# Substitutions in a nanobody directed at an ArsR family regulator

The target was an ArsR family transcriptional regulator from Halobacteriales.

Target sequence: MSPPEGDLATPPLAQVFVYPARVKFLAVLADNPNESFSATELAEHAGTAASTWTSHRDDLLELELVDEIDTEGAYSEYSLAPTAHAQLLRQLSEDLDAVLYELNDPVSDAIGGFAQ

Starting nanobody, numbered sequentially along the chain: EVQLVESGGGLVQPGGSLRLSCAASGFTFSDYDMYWVRQAPGKGLEWVATIRKDGDKKYYVDSVKGRFTISRDNAKKSLYLQMNSLRAEDTAVYYCARTPPRDPDSGAGRSLFGYRGQGTLVTVSS

All structures described here, and all gains, losses and neutral effects, were estimated by computation rather than measured.

## CDR3 and CDR2 around target N34, I69 and P82

The first mutant of the starting design, F113Y, was predicted to bind worse. Binder F113, in CDR3, had rested against target N34, whereas the tyrosine mutant could not be placed reliably on the target. Tyrosine differs only by a hydroxyl, which suggested that a polar extension of the ring was poorly accommodated.

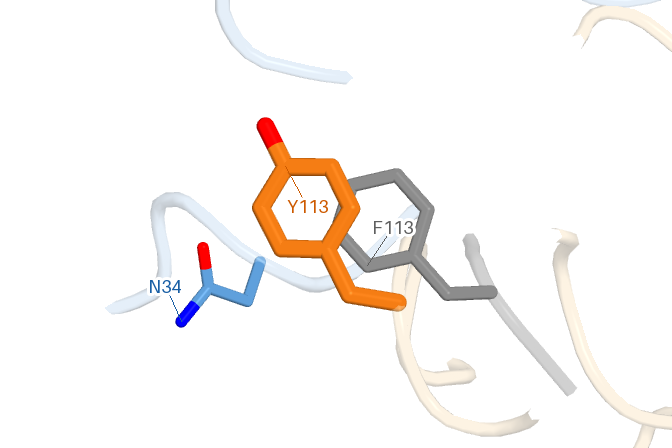
F113Y beside target N34, with the old side chain in gray, the new one in orange and the target residue in blue. Throughout, dashed lines are the polar contacts of just the one model drawn; the description keeps to bonds found in a majority of the models.

In CDR2, T50W was expected to reduce affinity. Binder T50 had only grazed target P82, and no dependable complex emerged with tryptophan. The light contact may have concealed a space too narrow for an indole ring.

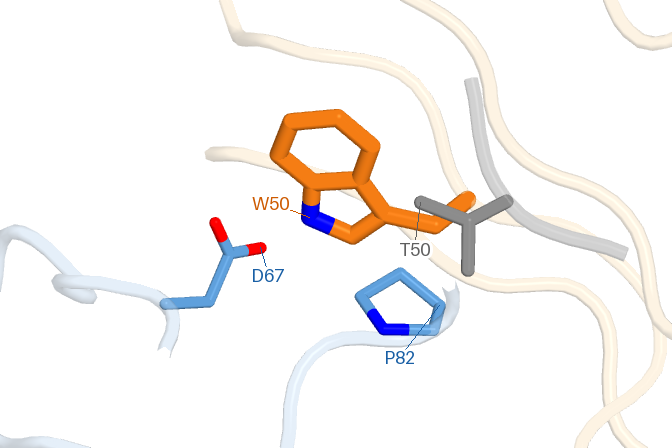
T50W with target D67 and P82.

The predicted effect of L112A, in CDR3, was negative. Binder L112 had formed a main-chain hydrogen bond with the backbone of target N34, while its side chain lay against target N34, E35, I69 and S79. Alanine could in principle keep the hydrogen bond but little of the packing, a plausible reason why the mutant's binding mode was uncertain.

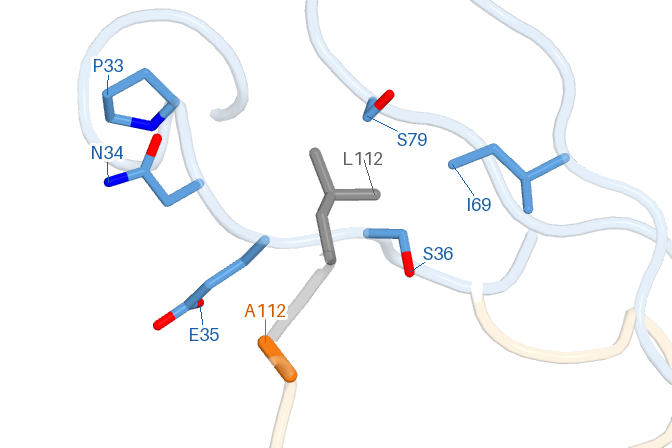
L112A overlaid on the earlier pose, with target P33, N34, E35, S36, I69 and S79.

The F113I mutant was predicted to bind worse, and its position on the target was unresolved. Isoleucine preserved hydrophobicity but replaced a flat ring with a branched chain, so nonpolar character alone appeared insufficient beside target N34.

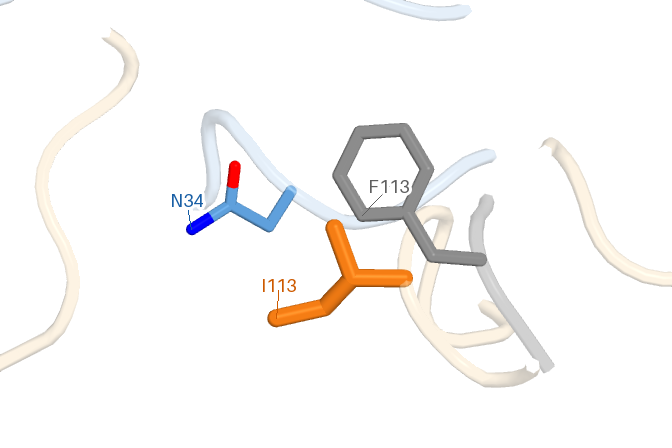
F113I beside target N34.

At the base of CDR3, T99E was expected to reduce affinity. Binder T99 had made marginal contact with target I69, and the mutant gave no trustworthy arrangement. Target I69 lies among the acidic D67, E68 and D70, which may have repelled the added carboxylate.

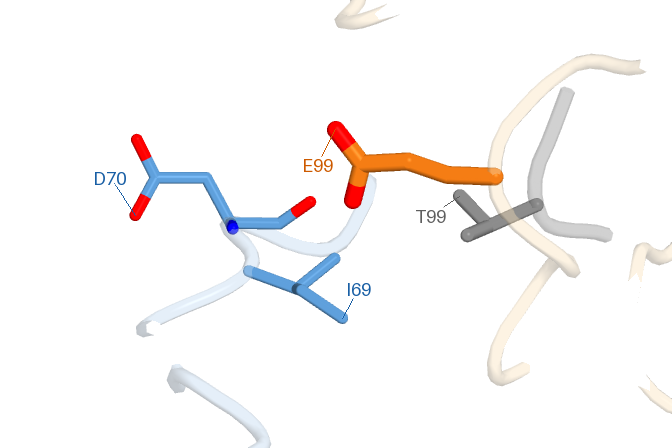
T99E overlaid on the earlier pose, with target I69 and D70.

For K57R, in CDR2, the predicted effect was negative. Binder K57 had only just reached target E64, and arginine retained the complementary charge, yet the complex could no longer be modelled with confidence. The contacts did not explain this result.

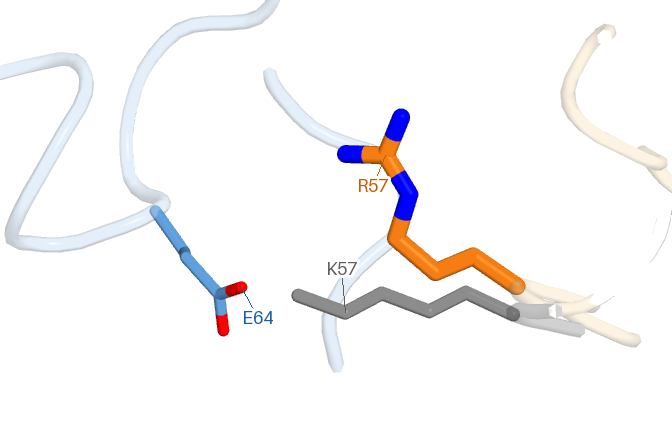
K57R beside target E64.

F113N was expected to reduce affinity and left the nanobody without a well-defined placement. A small polar amide had replaced the ring that covered target N34. Together with the tyrosine and isoleucine mutants, this suggested a preference for a side chain that was both flat and wholly nonpolar.

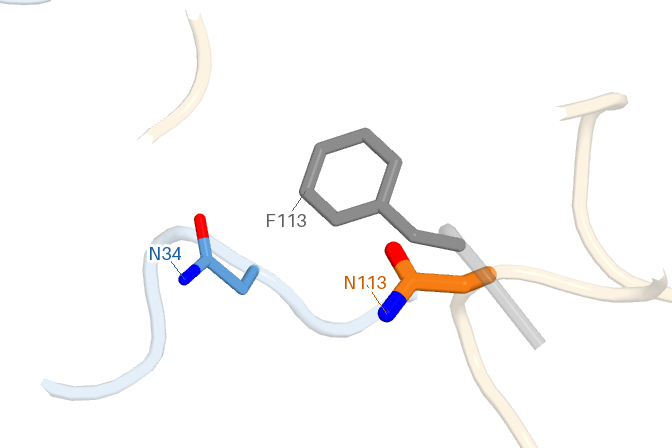
F113N overlaid on the earlier pose, with target N34.

With T50I, the nanobody was predicted to bind worse, and no new contacts could be assigned near target P82. Isoleucine and tryptophan both added bulk and removed the threonine hydroxyl, so either small size or polarity could have mattered here.

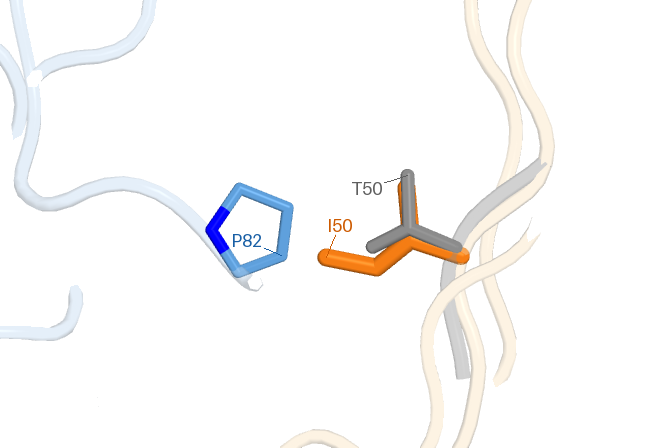
T50I overlaid on the earlier pose, with target P82.

The predicted effect of T99W was negative. The slight contact of threonine with target I69 gave way to an uncertain complex. Since both an acidic and an aromatic replacement fared worse, limited room at the base of CDR3 was a simpler inference than charge alone. The starting nanobody remained the best design so far.

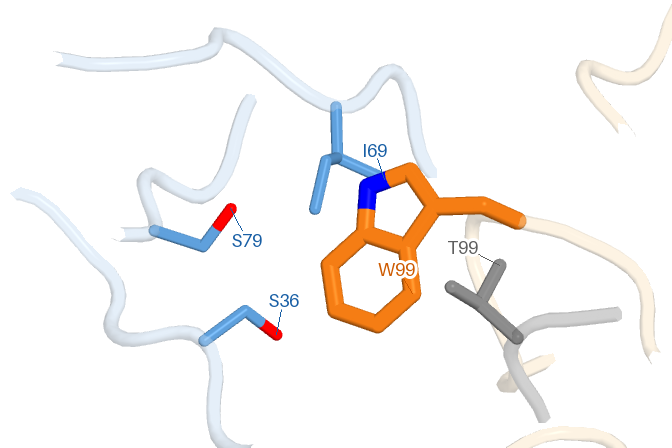
T99W overlaid on the earlier pose, with target S36, I69 and S79.

## The acidic strand at target D67 and its neighbouring surfaces

In CDR2, R52K was expected to enhance affinity. Binder R52 had formed a salt bridge with target D67; lysine kept it and added a hydrogen bond to the backbone of target E68. Its compact ammonium group may have fitted this strand better than the broad guanidinium of arginine.

Contacts also shifted elsewhere. Binder Y32 came to lie against target E72, while binder W47 lost contact with target Q87, binder L112 with target I69, and the backbone of binder G107 gave up its hydrogen bond to target E41. R52K was carried forward in the best design so far.

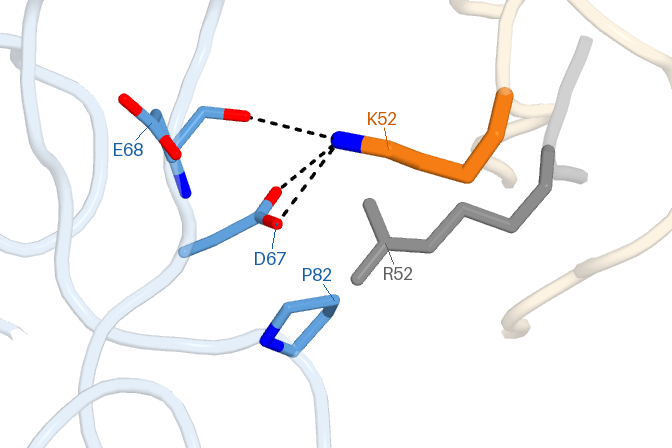
R52K with target D67, E68 and P82.

On this background, L112F was predicted to bind far worse. The leucine had still fitted against target N34, E35 and S79 and held its backbone bond to N34, but phenylalanine yielded no credible complex. As alanine had also been unfavorable, the site seemed to select for shape, with a rigid ring perhaps prying the paired backbones apart.

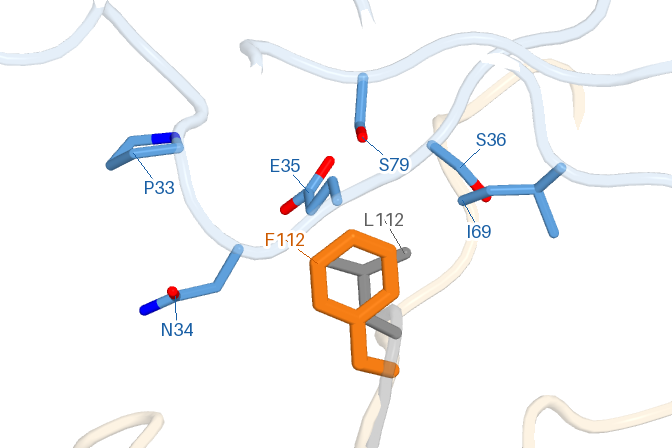
L112F with target P33, N34, E35, S36, I69 and S79.

Y59R, in CDR2, was expected to reduce affinity sharply. The ring of binder Y59 had lain across target P82 and T83, and the arginine mutant had no reliable orientation. Aromatic rings stack well against proline, and a flexible charged chain probably could not supply the same surface.

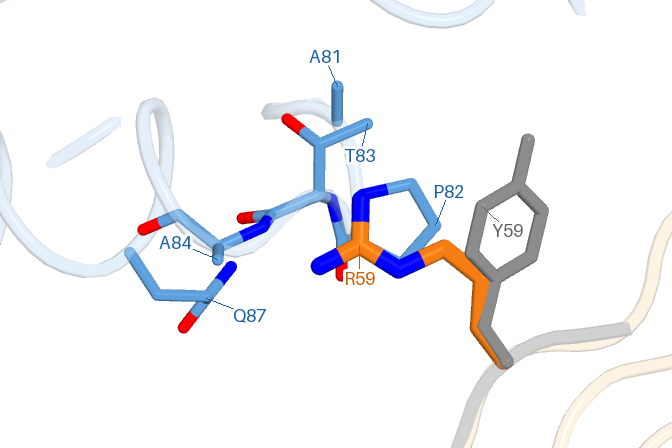
Y59R overlaid on the earlier pose, with target A81, P82, T83, A84 and Q87.

## CDR3 along target N34 to H45

The CDR3 mutant R102H was predicted to bind better. In the best design so far, binder R102 had formed salt bridges with target E41 and E77, hydrogen bonded to target S38 and leaned on target Y75. Histidine instead hydrogen bonded to E41, packed against both glutamates and bonded to Y75 through its own backbone. The backbone of binder G107 also gained a hydrogen bond to target H45.

The shorter side chain may have let the loop settle more favorably, outweighing the salt bridges, which often contribute little when exposed to solvent. R102H was retained alongside R52K.

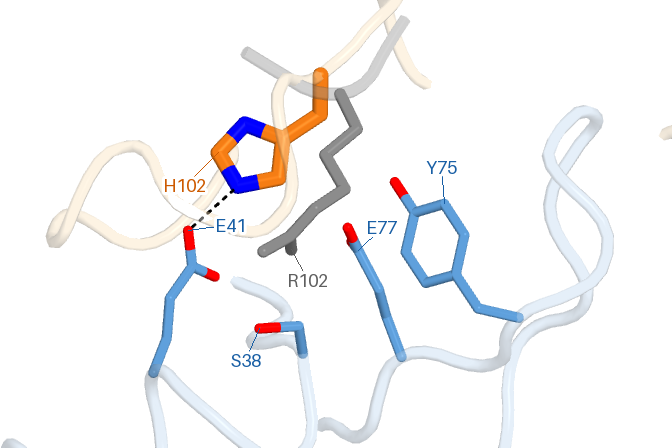
R102H with target S38, E41, Y75 and E77.

When L112E was added to R52K/R102H, the predicted effect was strongly negative. The leucine's packing against target N34, E35 and S79 was replaced by an ill-defined interface, plausibly because a carboxylate would be partly buried next to E35. Smaller, aromatic and charged side chains had thus all failed to stand in for leucine.

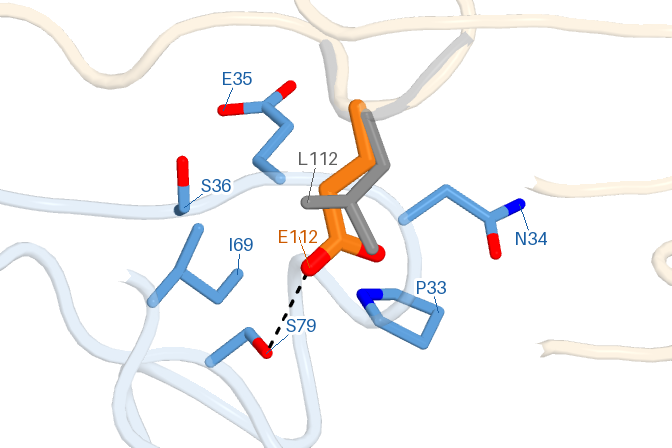
L112E with target P33, N34, E35, S36, I69 and S79.

## Aromatic contacts with target E72 and P82

In CDR1, Y32F was expected to leave affinity about the same. Binder Y32 had both packed against target E72 and hydrogen bonded to it, whereas phenylalanine kept only the packing. The hydrogen bond therefore appeared to add little, and the substitution was not carried forward.

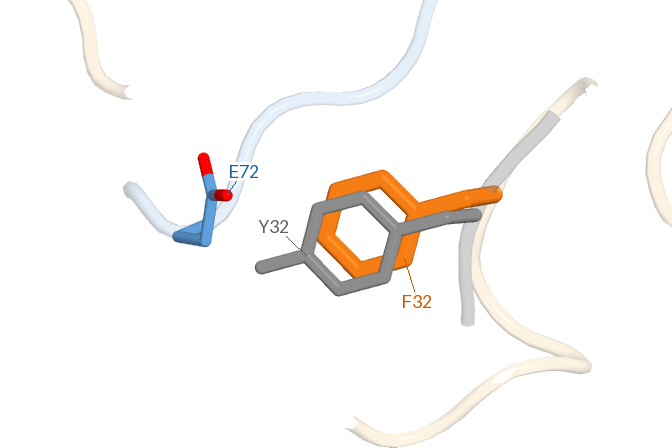
Y32F beside target E72.

The predicted effect of Y59F was essentially neutral. Phenylalanine covered target P82 and T83 as tyrosine had. Set against the large predicted loss with arginine, this implied that the ring mattered and the hydroxyl was dispensable. The best design so far kept its tyrosine.

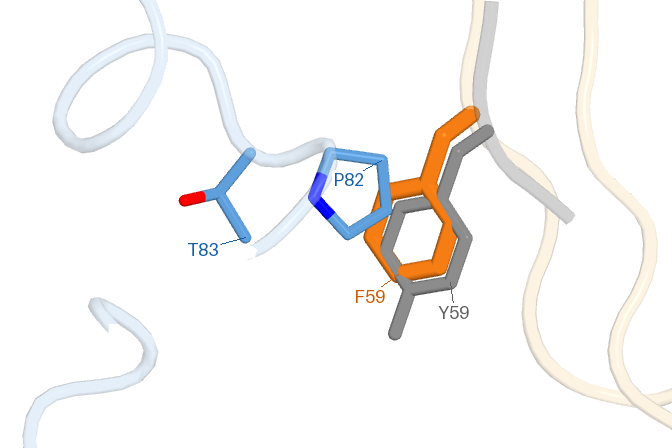
Y59F with target P82 and T83.

## The CDR3 backbone

P100G was expected to enhance affinity. Neither proline nor glycine at this binder position made a persistent contact with the target, but further along the loop the backbone of binder G109 gained a hydrogen bond to target E35. The benefit was presumably indirect, with removal of the proline ring allowing CDR3 a better-fitting conformation. P100G joined R52K and R102H in the best design so far.

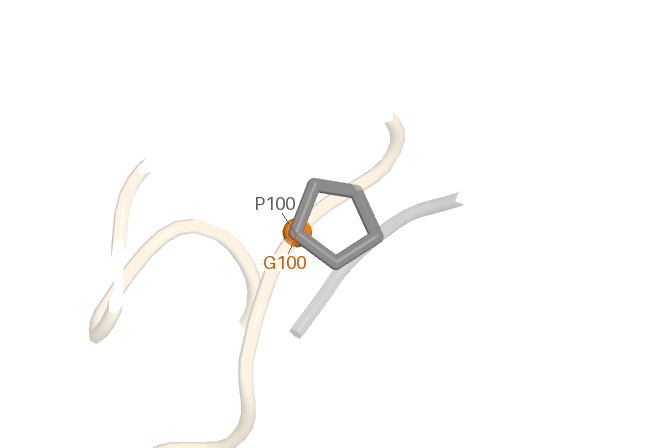
P100G, with no target residue close enough to be drawn.

The A108G mutant was predicted to bind about as well as that design. Binder A108 had skimmed target E35, F37 and E41, and glycine did likewise while also brushing target H45. The methyl group seemed to matter little, and the substitution was not retained.

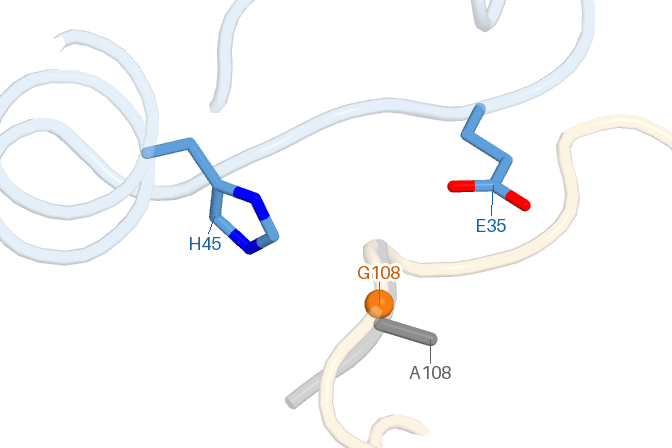
A108G with target E35 and H45.

## The interface as a whole

The best design overall was R52K/P100G/R102H, which had a confidently modelled interface and was predicted to bind far better than the starting nanobody.

Its sequence was: EVQLVESGGGLVQPGGSLRLSCAASGFTFSDYDMYWVRQAPGKGLEWVATIKKDGDKKYYVDSVKGRFTISRDNAKKSLYLQMNSLRAEDTAVYYCARTGPHDPDSGAGRSLFGYRGQGTLVTVSS

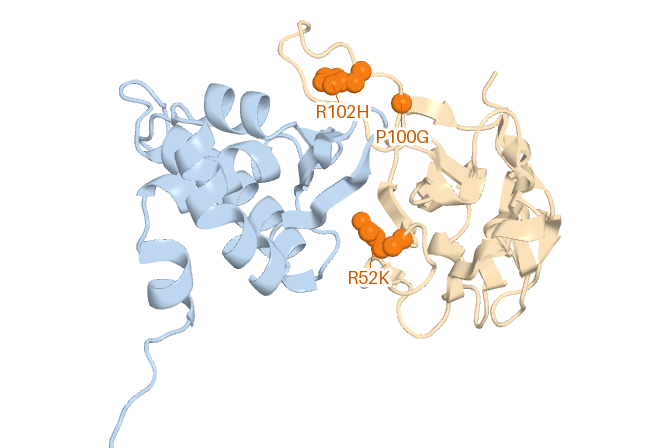
The final complex, with the target in pale blue, the binder in pale orange and the side chains changed by R52K/P100G/R102H as orange spheres.

The predictions favored a binder that met this acidic target with well-placed positive charges. Binder K52 paired with target D67, where lysine was preferred to arginine, binder K53 with target D70, and binder R110 with target E77. The last two were never varied, nor was binder D33, which remained near the like charge of target D67. A salt bridge was not always the preferred contact, since histidine outperformed arginine at binder position 102, facing target E41.

Main-chain hydrogen bonds formed another part of the modelled interface. Binder R110 and L112 paired with the backbones of target S36 and N34, and binder G107 and G109 bonded to target H45 and E35, an arrangement apparently helped by glycine at binder position 100. For packing, the predictions favored leucine at binder position 112, phenylalanine at 113 against target N34, and tyrosine or phenylalanine at 59 over target P82 and T83, with binder W47 also touching P82. They argued against replacing binder T50 or T99 with larger side chains, exchanging binder K57 for arginine, removing the ring at position 59, or altering the shape or polarity of binder L112 and F113.